Tuning a minibinder against a leucine-rich repeat protein

The surface this binder covers on its target, a leucine-rich repeat domain-containing protein, is made mostly of loops. It combines a cluster of acidic side chains, several lysines and arginines, and a patch of aromatic and other nonpolar groups. The binder, 88 residues long, lays two helices across it. Nothing here comes from measurement: every structure and outcome is computed.

Target sequence: MEEQVAILKNEDYSFRELNGGIAILDYTGKSTDIVIPDNINDKPVKYILREAFDNKGLKAVVLPKFLEYIDEDAFYKNEIKELVIPSKVKEIRGGAFGRNKIEKLIIEASITTIHMFCFVGNALTSIDLPKSVTTLYNDCFAENDFEELTIPEHITTLGSDSFKDSKKLKKVILPQKLEGSITGAFRGSGIDNIDFVLY

Starting binder sequence: GKPKMSLEEFKAKVLESFQHSADKGQKAVKEGKSVEEMKADVKEKLTFKVYTQADYSSDEVGMSTEELVEIAQKIKKEVIKEKVEKLQ

Modelled complex:
Amino acid sequence: MEEQVAILKNEDYSFRELNGGIAILDYTGKSTDIVIPDNINDKPVKYILREAFDNKGLKAVVLPKFLEYIDEDAFYKNEIKELVIPSKVKEIRGGAFGRNKIEKLIIEASITTIHMFCFVGNALTSIDLPKSVTTLYNDCFAENDFEELTIPEHITTLGSDSFKDSKKLKKVILPQKLEGSITGAFRGSGIDNIDFVLY
Amino acid sequence: GKPKMSLEEFKAKVLESFQHSADKGQKAVKEGKSVEEMKADVKEKLTFKVYTQADYSSDEVGMSTEELVEIAQKIKKEVIKEKVEKLQ
């Protein structure tokens, strides 16, 4: 017997039920400063699906507190300046916050990986990664505004192009074990002009 | 472990995902956004998706990420030609 998954709508969202919660499929509202509800139809919003808030002109977003999953390109190409990733988030898929204006990022979640392109093309000048994060994948922080960067010791994987095209970068402090990743990770950042300090 | 996804299932999933992104771009144009900006944005997003789809699927298909990237690149070219470059 085939299972049918109903697509539901309210004034601002297209959504469906999934695993005892709500998965948002699309933002159809008009506001650019939004607080995504913690519940829709008395069920927790647990999933924001691919491209749900893609290219919506969003300037400010408060993510729902029960959120567990943020899918590919979910908030691609908006104007978000500050972002808090709430504590129940288990995964943020590739490109989710690409091409925003994020200058302040707070990660309350115990995620392990910053996936490909997740924060590409933002305005970050520093990163404060929770100790659970061990892996920075390809292009995840490419095209940001770092001038001085410290890679914490708990990072064990510094992926190709993870800090690509960091045009303002002048100094990188990083663990000696990651020295072999420098050429790949900082491609296009003017490596010859960057002071790499190993610890 | 045996593969959890056939190569044909991977191709169908990628095609659907790329068509979905292109369709949203076309809708944005109908709502007043620039065609040239839409073309650039969709092409970049599909380039991201080539790598992310291949990476997330490699274990399930039982093929290397590099092999899946090559397949996804071909699908990207066709979707761009059919749904992106034809807009006026």

Binder helix 1 lies against target D26, R50 and E51. Helix 2 runs past target K77 and Y76, over the acidic E72 and D73, and on to F117, M116 and R93. Every edit changes the binder, and each mutant is built from and compared with the template, meaning the best design so far. The starting binder is the first template.

Suppose someone swaps in S21->N on helix 1 and E44->M on helix 2. Would that be an upgrade for predicted binding?

Result: No, a large downgrade. N21 keeps the hydrogen bond to target E51. M44 rests against target R99, but gives up the glutamate's salt bridge to it and hydrogen bond to target Y76. Helix 1 contacts also shift, so neither edit can be blamed alone.

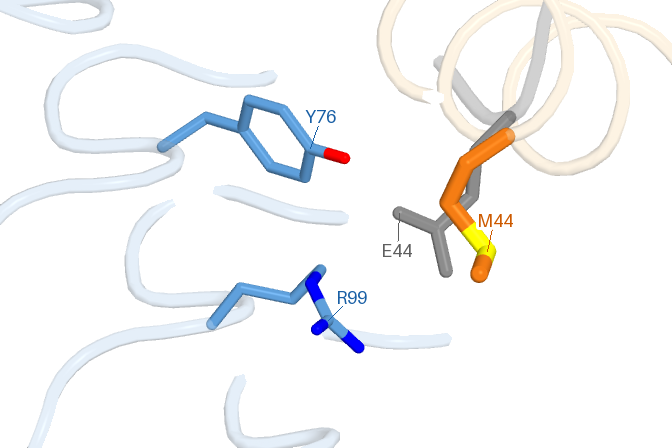
E44->M beside target Y76 and R99, with the old side chain gray, the new one orange and target residues blue. Each close-up shows one of several predicted models, with close polar atoms joined by dashes; the text follows the consensus of the predictions, so the two can differ.

After S21->K alone, does predicted binding to the target go down?

Result: Yes, it drops sharply. The serine hydrogen bonds to target E51, while the lysine mutant has no reliable bound structure. Despite the acidic surroundings, a long side chain may fit poorly here.

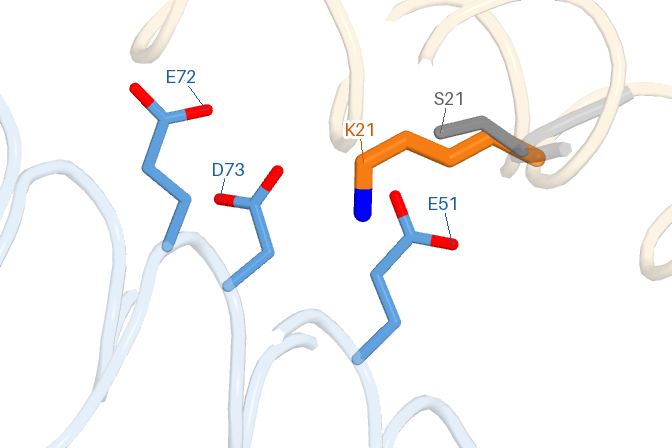
S21->K overlaid on the template's pose, near target E51, E72 and D73.

Does the mutant with H20->G on helix 1 and T52->W on helix 2 gain or lose predicted affinity?

Result: It loses affinity in the model. Glycine gives up the histidine's packing against target R50. W52 keeps contact with target M116 and F117 and spreads over E72, D73, G94 and G95, but lacks the threonine's hydrogen bond to E72. Either edit could be responsible.

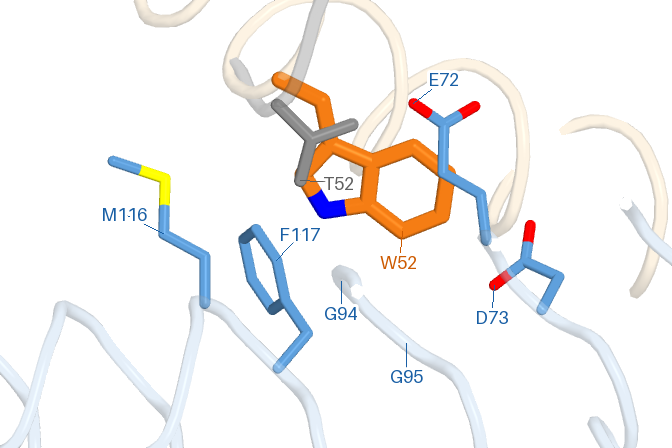
T52->W among target E72, D73, G94, G95, M116 and F117.

Does F48->S, on helix 2, leave the target bound more firmly in the model?

Result: No, the predicted hold is far looser. The phenylalanine nestles against target Y76, F117 and V120, and without it the binder cannot be placed with confidence. A small polar serine presumably leaves that nonpolar patch uncovered.

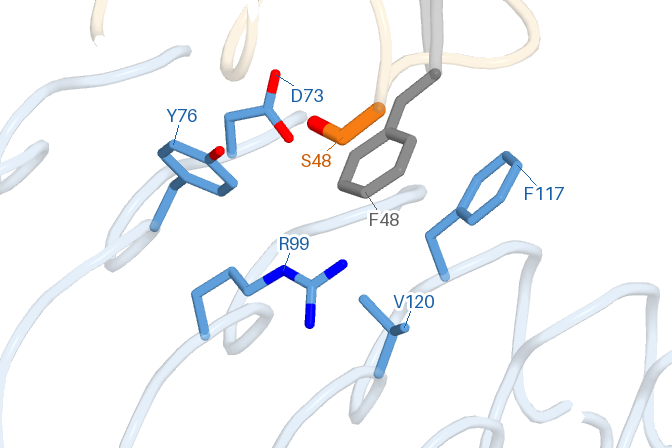
F48->S overlaid on the template's pose, near target Y76, F117 and V120.

Would D41->H with K45->W, both on helix 2, count as an affinity-maturing change?

Result: No, the pair severely erodes predicted affinity. In the template, D41 forms a salt bridge with target K77, and K45 does so with target E51 and D54. The mutant's contacts are uncertain, but losing these complementary charges is a plausible cause.

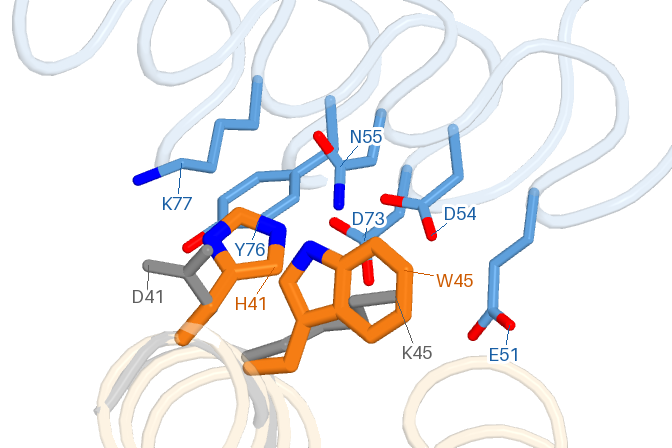
D41->H and K45->W overlaid on the template's pose, near target E51, D54, Y76 and K77.

Suppose helix 2 receives E37->D and F48->I. Is that an upgrade?

Result: No, a major predicted downgrade, with no dependable bound arrangement. Aspartate shortens the side chain that pairs with target K77, and isoleucine removes the ring lying against target Y76 and F117. Keeping charge and nonpolar character is apparently not enough, though the two effects cannot be separated.

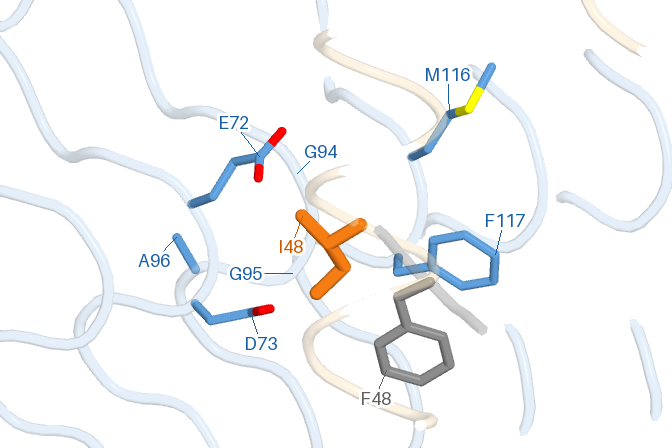
F48->I overlaid on the template's pose, near target D73, G95, M116 and F117.

With K24->Y on helix 1, does binding go down?

Result: Yes, predicted binding falls a long way. The lysine forms a salt bridge with target D26 and a hydrogen bond to the backbone of target E51. Where the tyrosine would sit is unclear, but a neutral ring cannot replace that charge pairing.

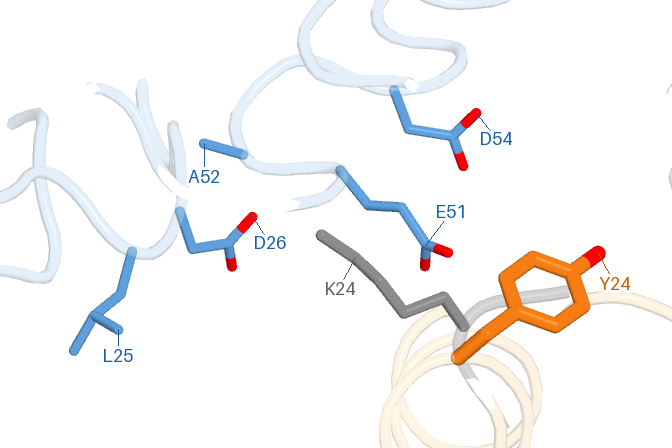
K24->Y overlaid on the template's pose, near target D26, E51 and D54.

Compared with the template, does K45->Y gain or lose affinity?

Result: It loses a great deal of predicted affinity. The lysine does two jobs, pairing with target E51 and D54 while lying along target D73 and Y76. Tyrosine could plausibly manage only the packing, and the model settles on no convincing complex.

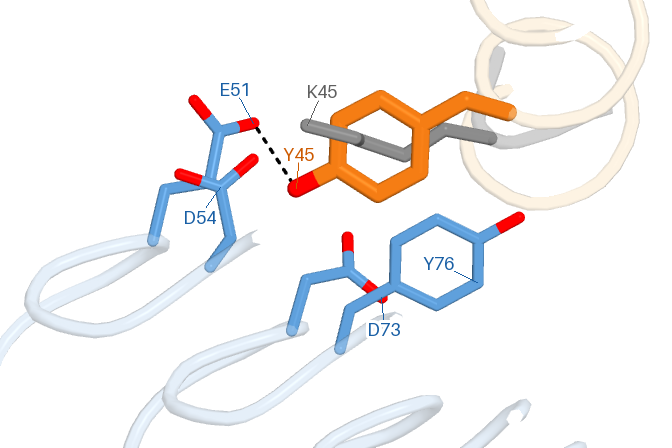
K45->Y with target E51, D54, D73 and Y76.

Is the target held more firmly after K24->L?

Result: No, much less firmly, according to the prediction. Leucine's side chain can make neither the lysine's salt bridge to target D26 nor its hydrogen bond to target E51. The mutant's placement is uncertain, but both leucine and tyrosine suggest that charge matters here.

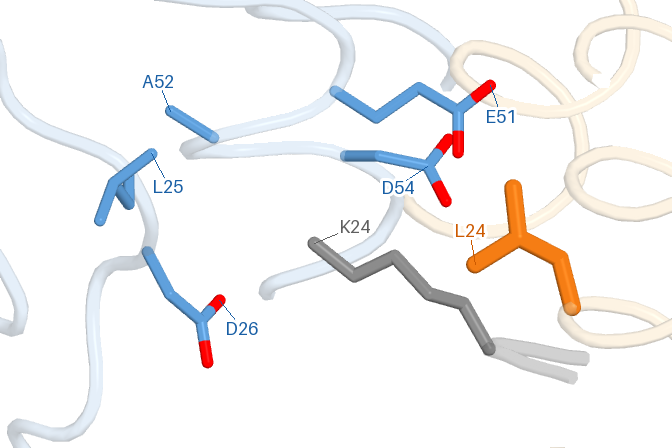
K24->L overlaid on the template's pose, near target L25, D26 and E51.

Would F48->A mature the binder's affinity?

Result: No, it erodes computed affinity heavily and leaves the binding geometry unresolved. Alanine is nonpolar, but its methyl group is probably too small to reach target Y76, F117 and V120 as the ring does.

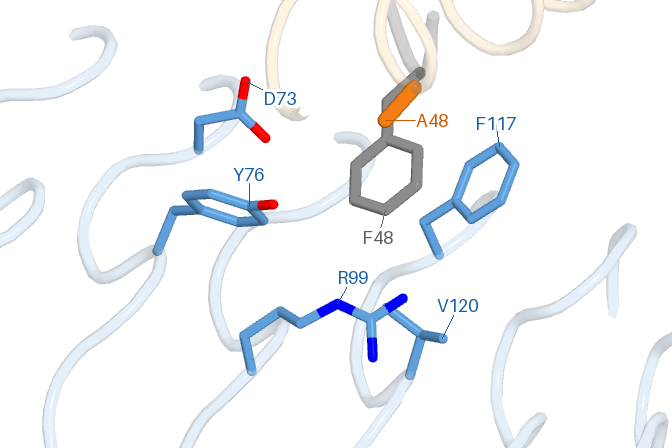
F48->A with target D73, Y76, R99, F117 and V120.

Suppose E16->R and H20->S go into helix 1 together. Would binding get an upgrade?

Result: No, a steep predicted downgrade. Both original residues engage target R50, E16 through a salt bridge and H20 through packing. No trustworthy structure emerges, but the new arginine may repel R50, while serine offers it less surface.

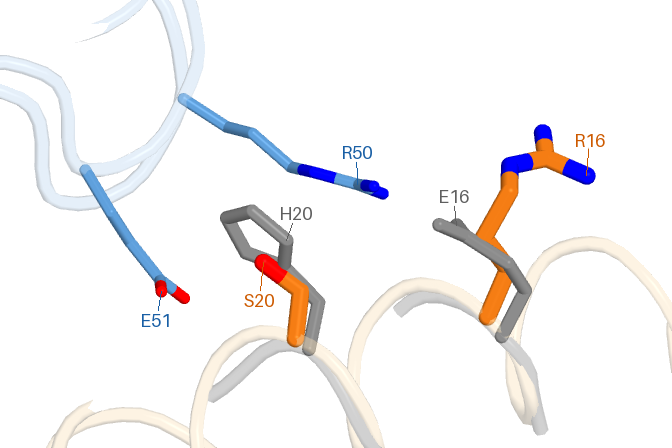
E16->R and H20->S overlaid on the template's pose, near target R50 and E51.

After K45->H and Y56->H, both on helix 2, does binding go down?

Result: Yes, modelled binding goes far down. H45 hydrogen bonds to target D73 and still touches Y76, but the salt bridges to target E51 and D54 vanish. H56 adds a hydrogen bond to target R93 and loses target H115. Binder E16, H20 and S21 also shed contacts, so the cost may be spread widely.

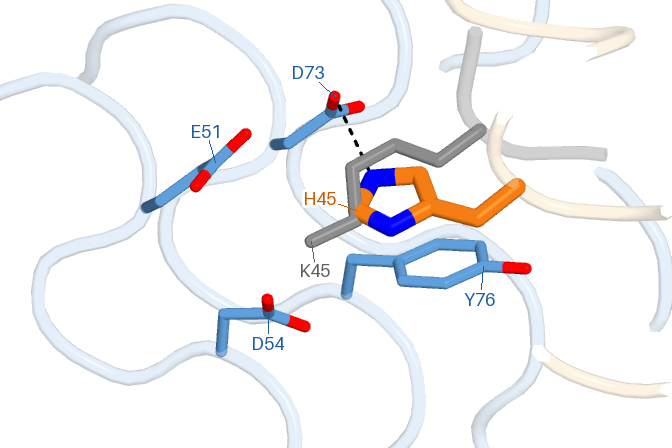
K45->H with target E51, D54, D73 and Y76.

Does the binder gain or lose affinity with S17->Q on helix 1?

Result: It loses predicted affinity by a wide margin. The serine only grazes target R50, and the mutant cannot be positioned reliably, so the contacts do not explain the loss. There may be little room for a longer side chain.

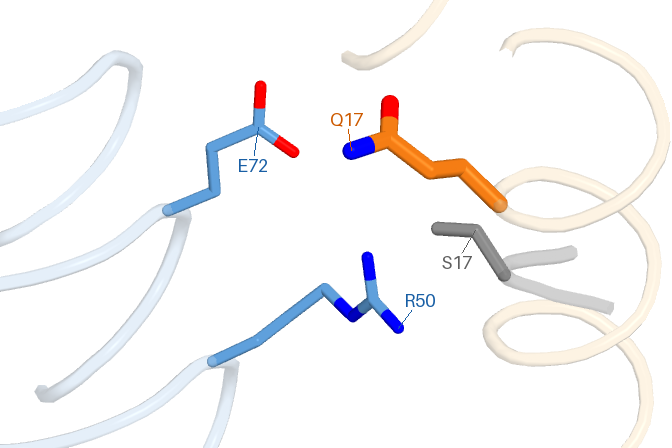
S17->Q with target R50 and E72.

Does E37->W give a firmer hold on the target than the template has?

Result: No, the expected hold is weaker. Tryptophan lies against target N55 and K77, but the glutamate's salt bridge to K77 is gone, as is the packing of binder K45 against target D73. The added surface seems not to repay those losses.

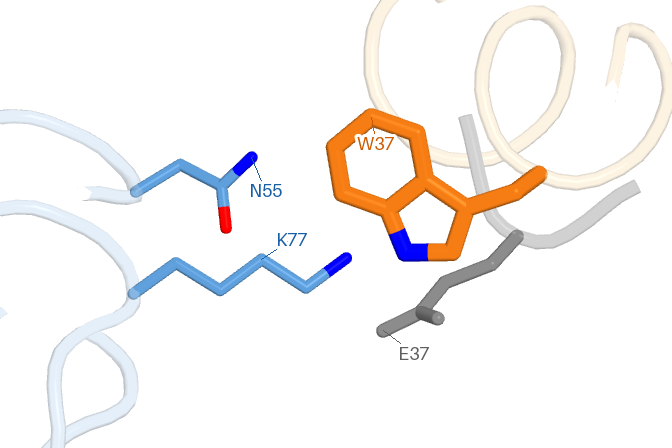
E37->W with target N55 and K77.

Is K45->A combined with Y56->H an affinity-maturing change?

Result: No, predicted affinity erodes badly, and the mutant's contacts are uncertain. Alanine cannot pair with target E51 and D54, and histidine replaces the tyrosine touching target R93 and H115. Earlier mutants cast suspicion on losing K45, though this pair does not isolate it.

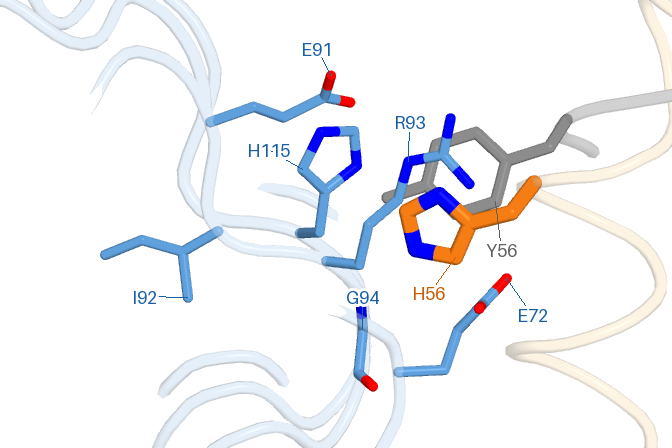
Y56->H with target E72, R93 and H115.

Suppose someone swaps in Y56->E by itself. Would that be an upgrade?

Result: Yes, a predicted upgrade, and this mutant becomes the template. Glutamate trades the tyrosine's packing against target R93 and H115, and its hydrogen bond to H115, for a salt bridge with R93. On helix 1, binder K24 gains a salt bridge to target D54 and packing against E51, while binder K27 pairs with target D26. The benefit could be local or could reflect how the whole binder sits.

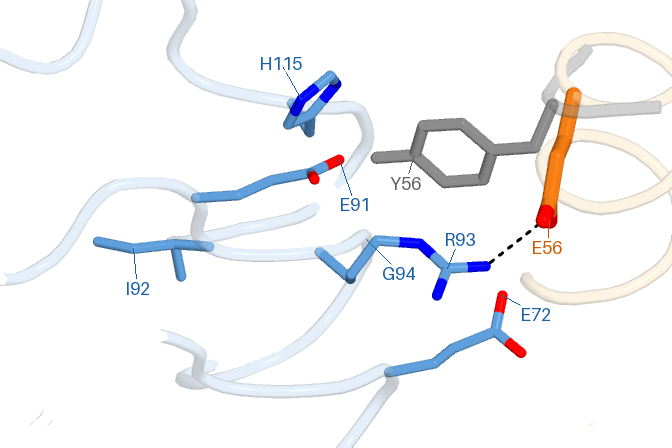
Y56->E with target E72, R93 and H115.

With K24->R and F48->W added to this template, does binding go down?

Result: No, predicted binding goes up instead, and both edits join Y56->E in the template. R24 keeps the lysine's contacts, including salt bridges to target D26 and D54. W48 still covers target Y76, F117 and V120 and extends to G95, G98 and R99, although binder K33 and D41 lose hydrogen bonds to target N55. A larger ring may fill the patch better, but neither edit is tested alone.

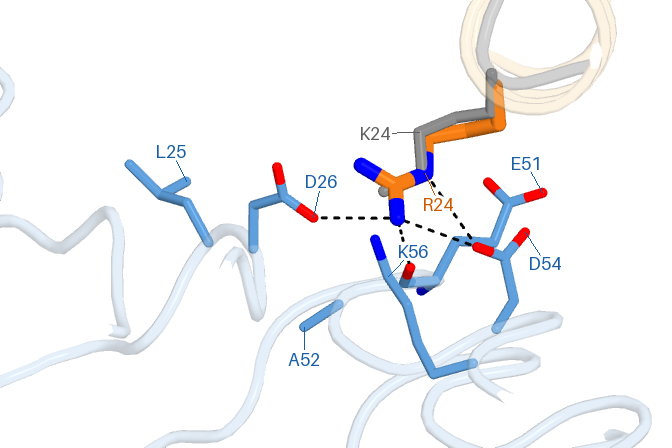
K24->R with target D26, E51, D54 and K56.

Does E56->K, which reverses the charge at binder position 56, leave the target bound more firmly?

Result: No, about as firmly in the model, so the template keeps its glutamate. The salt bridge to target R93 gives way to two neighboring positive charges at no evident cost. That bridge is therefore unlikely to explain the earlier gain from Y56->E. Replacing the tyrosine with a flexible, charged side chain may matter more than the sign of the charge.

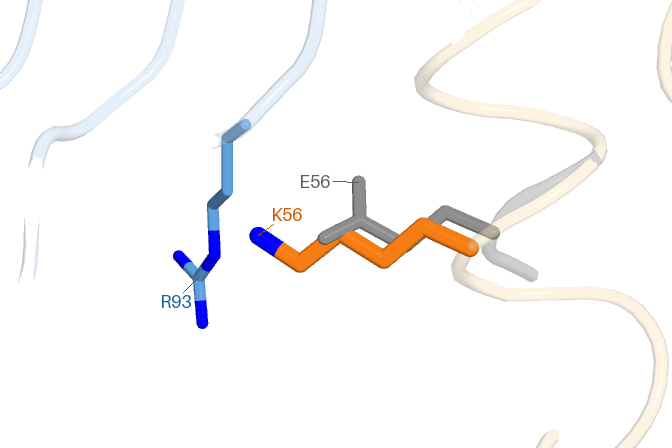
E56->K beside target R93.

The best design overall carries K24->R, F48->W and Y56->E. It ranks far above the starting binder, and its interface is predicted with confidence.

Final binder sequence: GKPKMSLEEFKAKVLESFQHSADRGQKAVKEGKSVEEMKADVKEKLTWKVYTQADESSDEVGMSTEELVEIAQKIKKEVIKEKVEKLQ

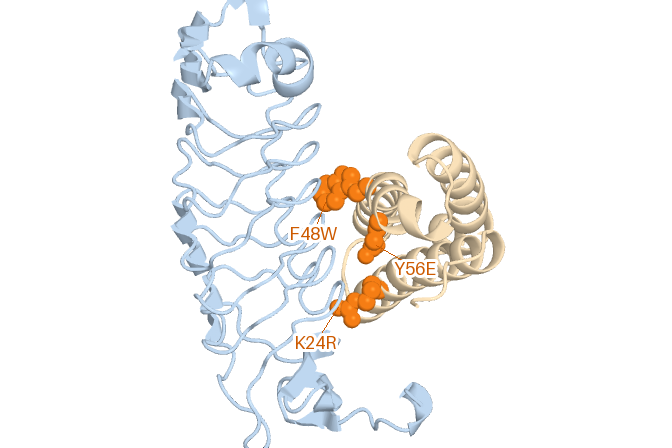
The whole final complex, with the target pale blue, the binder pale orange and side chains that differ from the start as orange spheres.

For this target, the predictions favor a large aromatic side chain surrounded by well-matched charges. Binder position 48 supplies the ring, covering target Y76, F117 and V120, with tryptophan in the best design. Positive side chains face the acidic cluster: arginine or lysine at binder position 24 for target D26 and D54, and lysine at 45 for target E51 and D54. Binder K49 pairs with target E72 and D73, though it is never varied.

Around that center, the favored designs keep binder E16 opposite target R50, binder E37 and D41 opposite target K77, and binder E44 opposite target R99. They also keep binder H20 and T52. Much of this evidence comes from paired edits, so each residue's share is uncertain. Binder position 56 does about equally well with glutamate or lysine.

The predictions argue against shrinking the side chain at binder position 48, removing the positive charge at 24 or 45, and putting longer residues in place of the serines at 17 and 21. They also discourage trading a salt bridge for bulk, as at position 37, even when the larger side chain touches more of the target.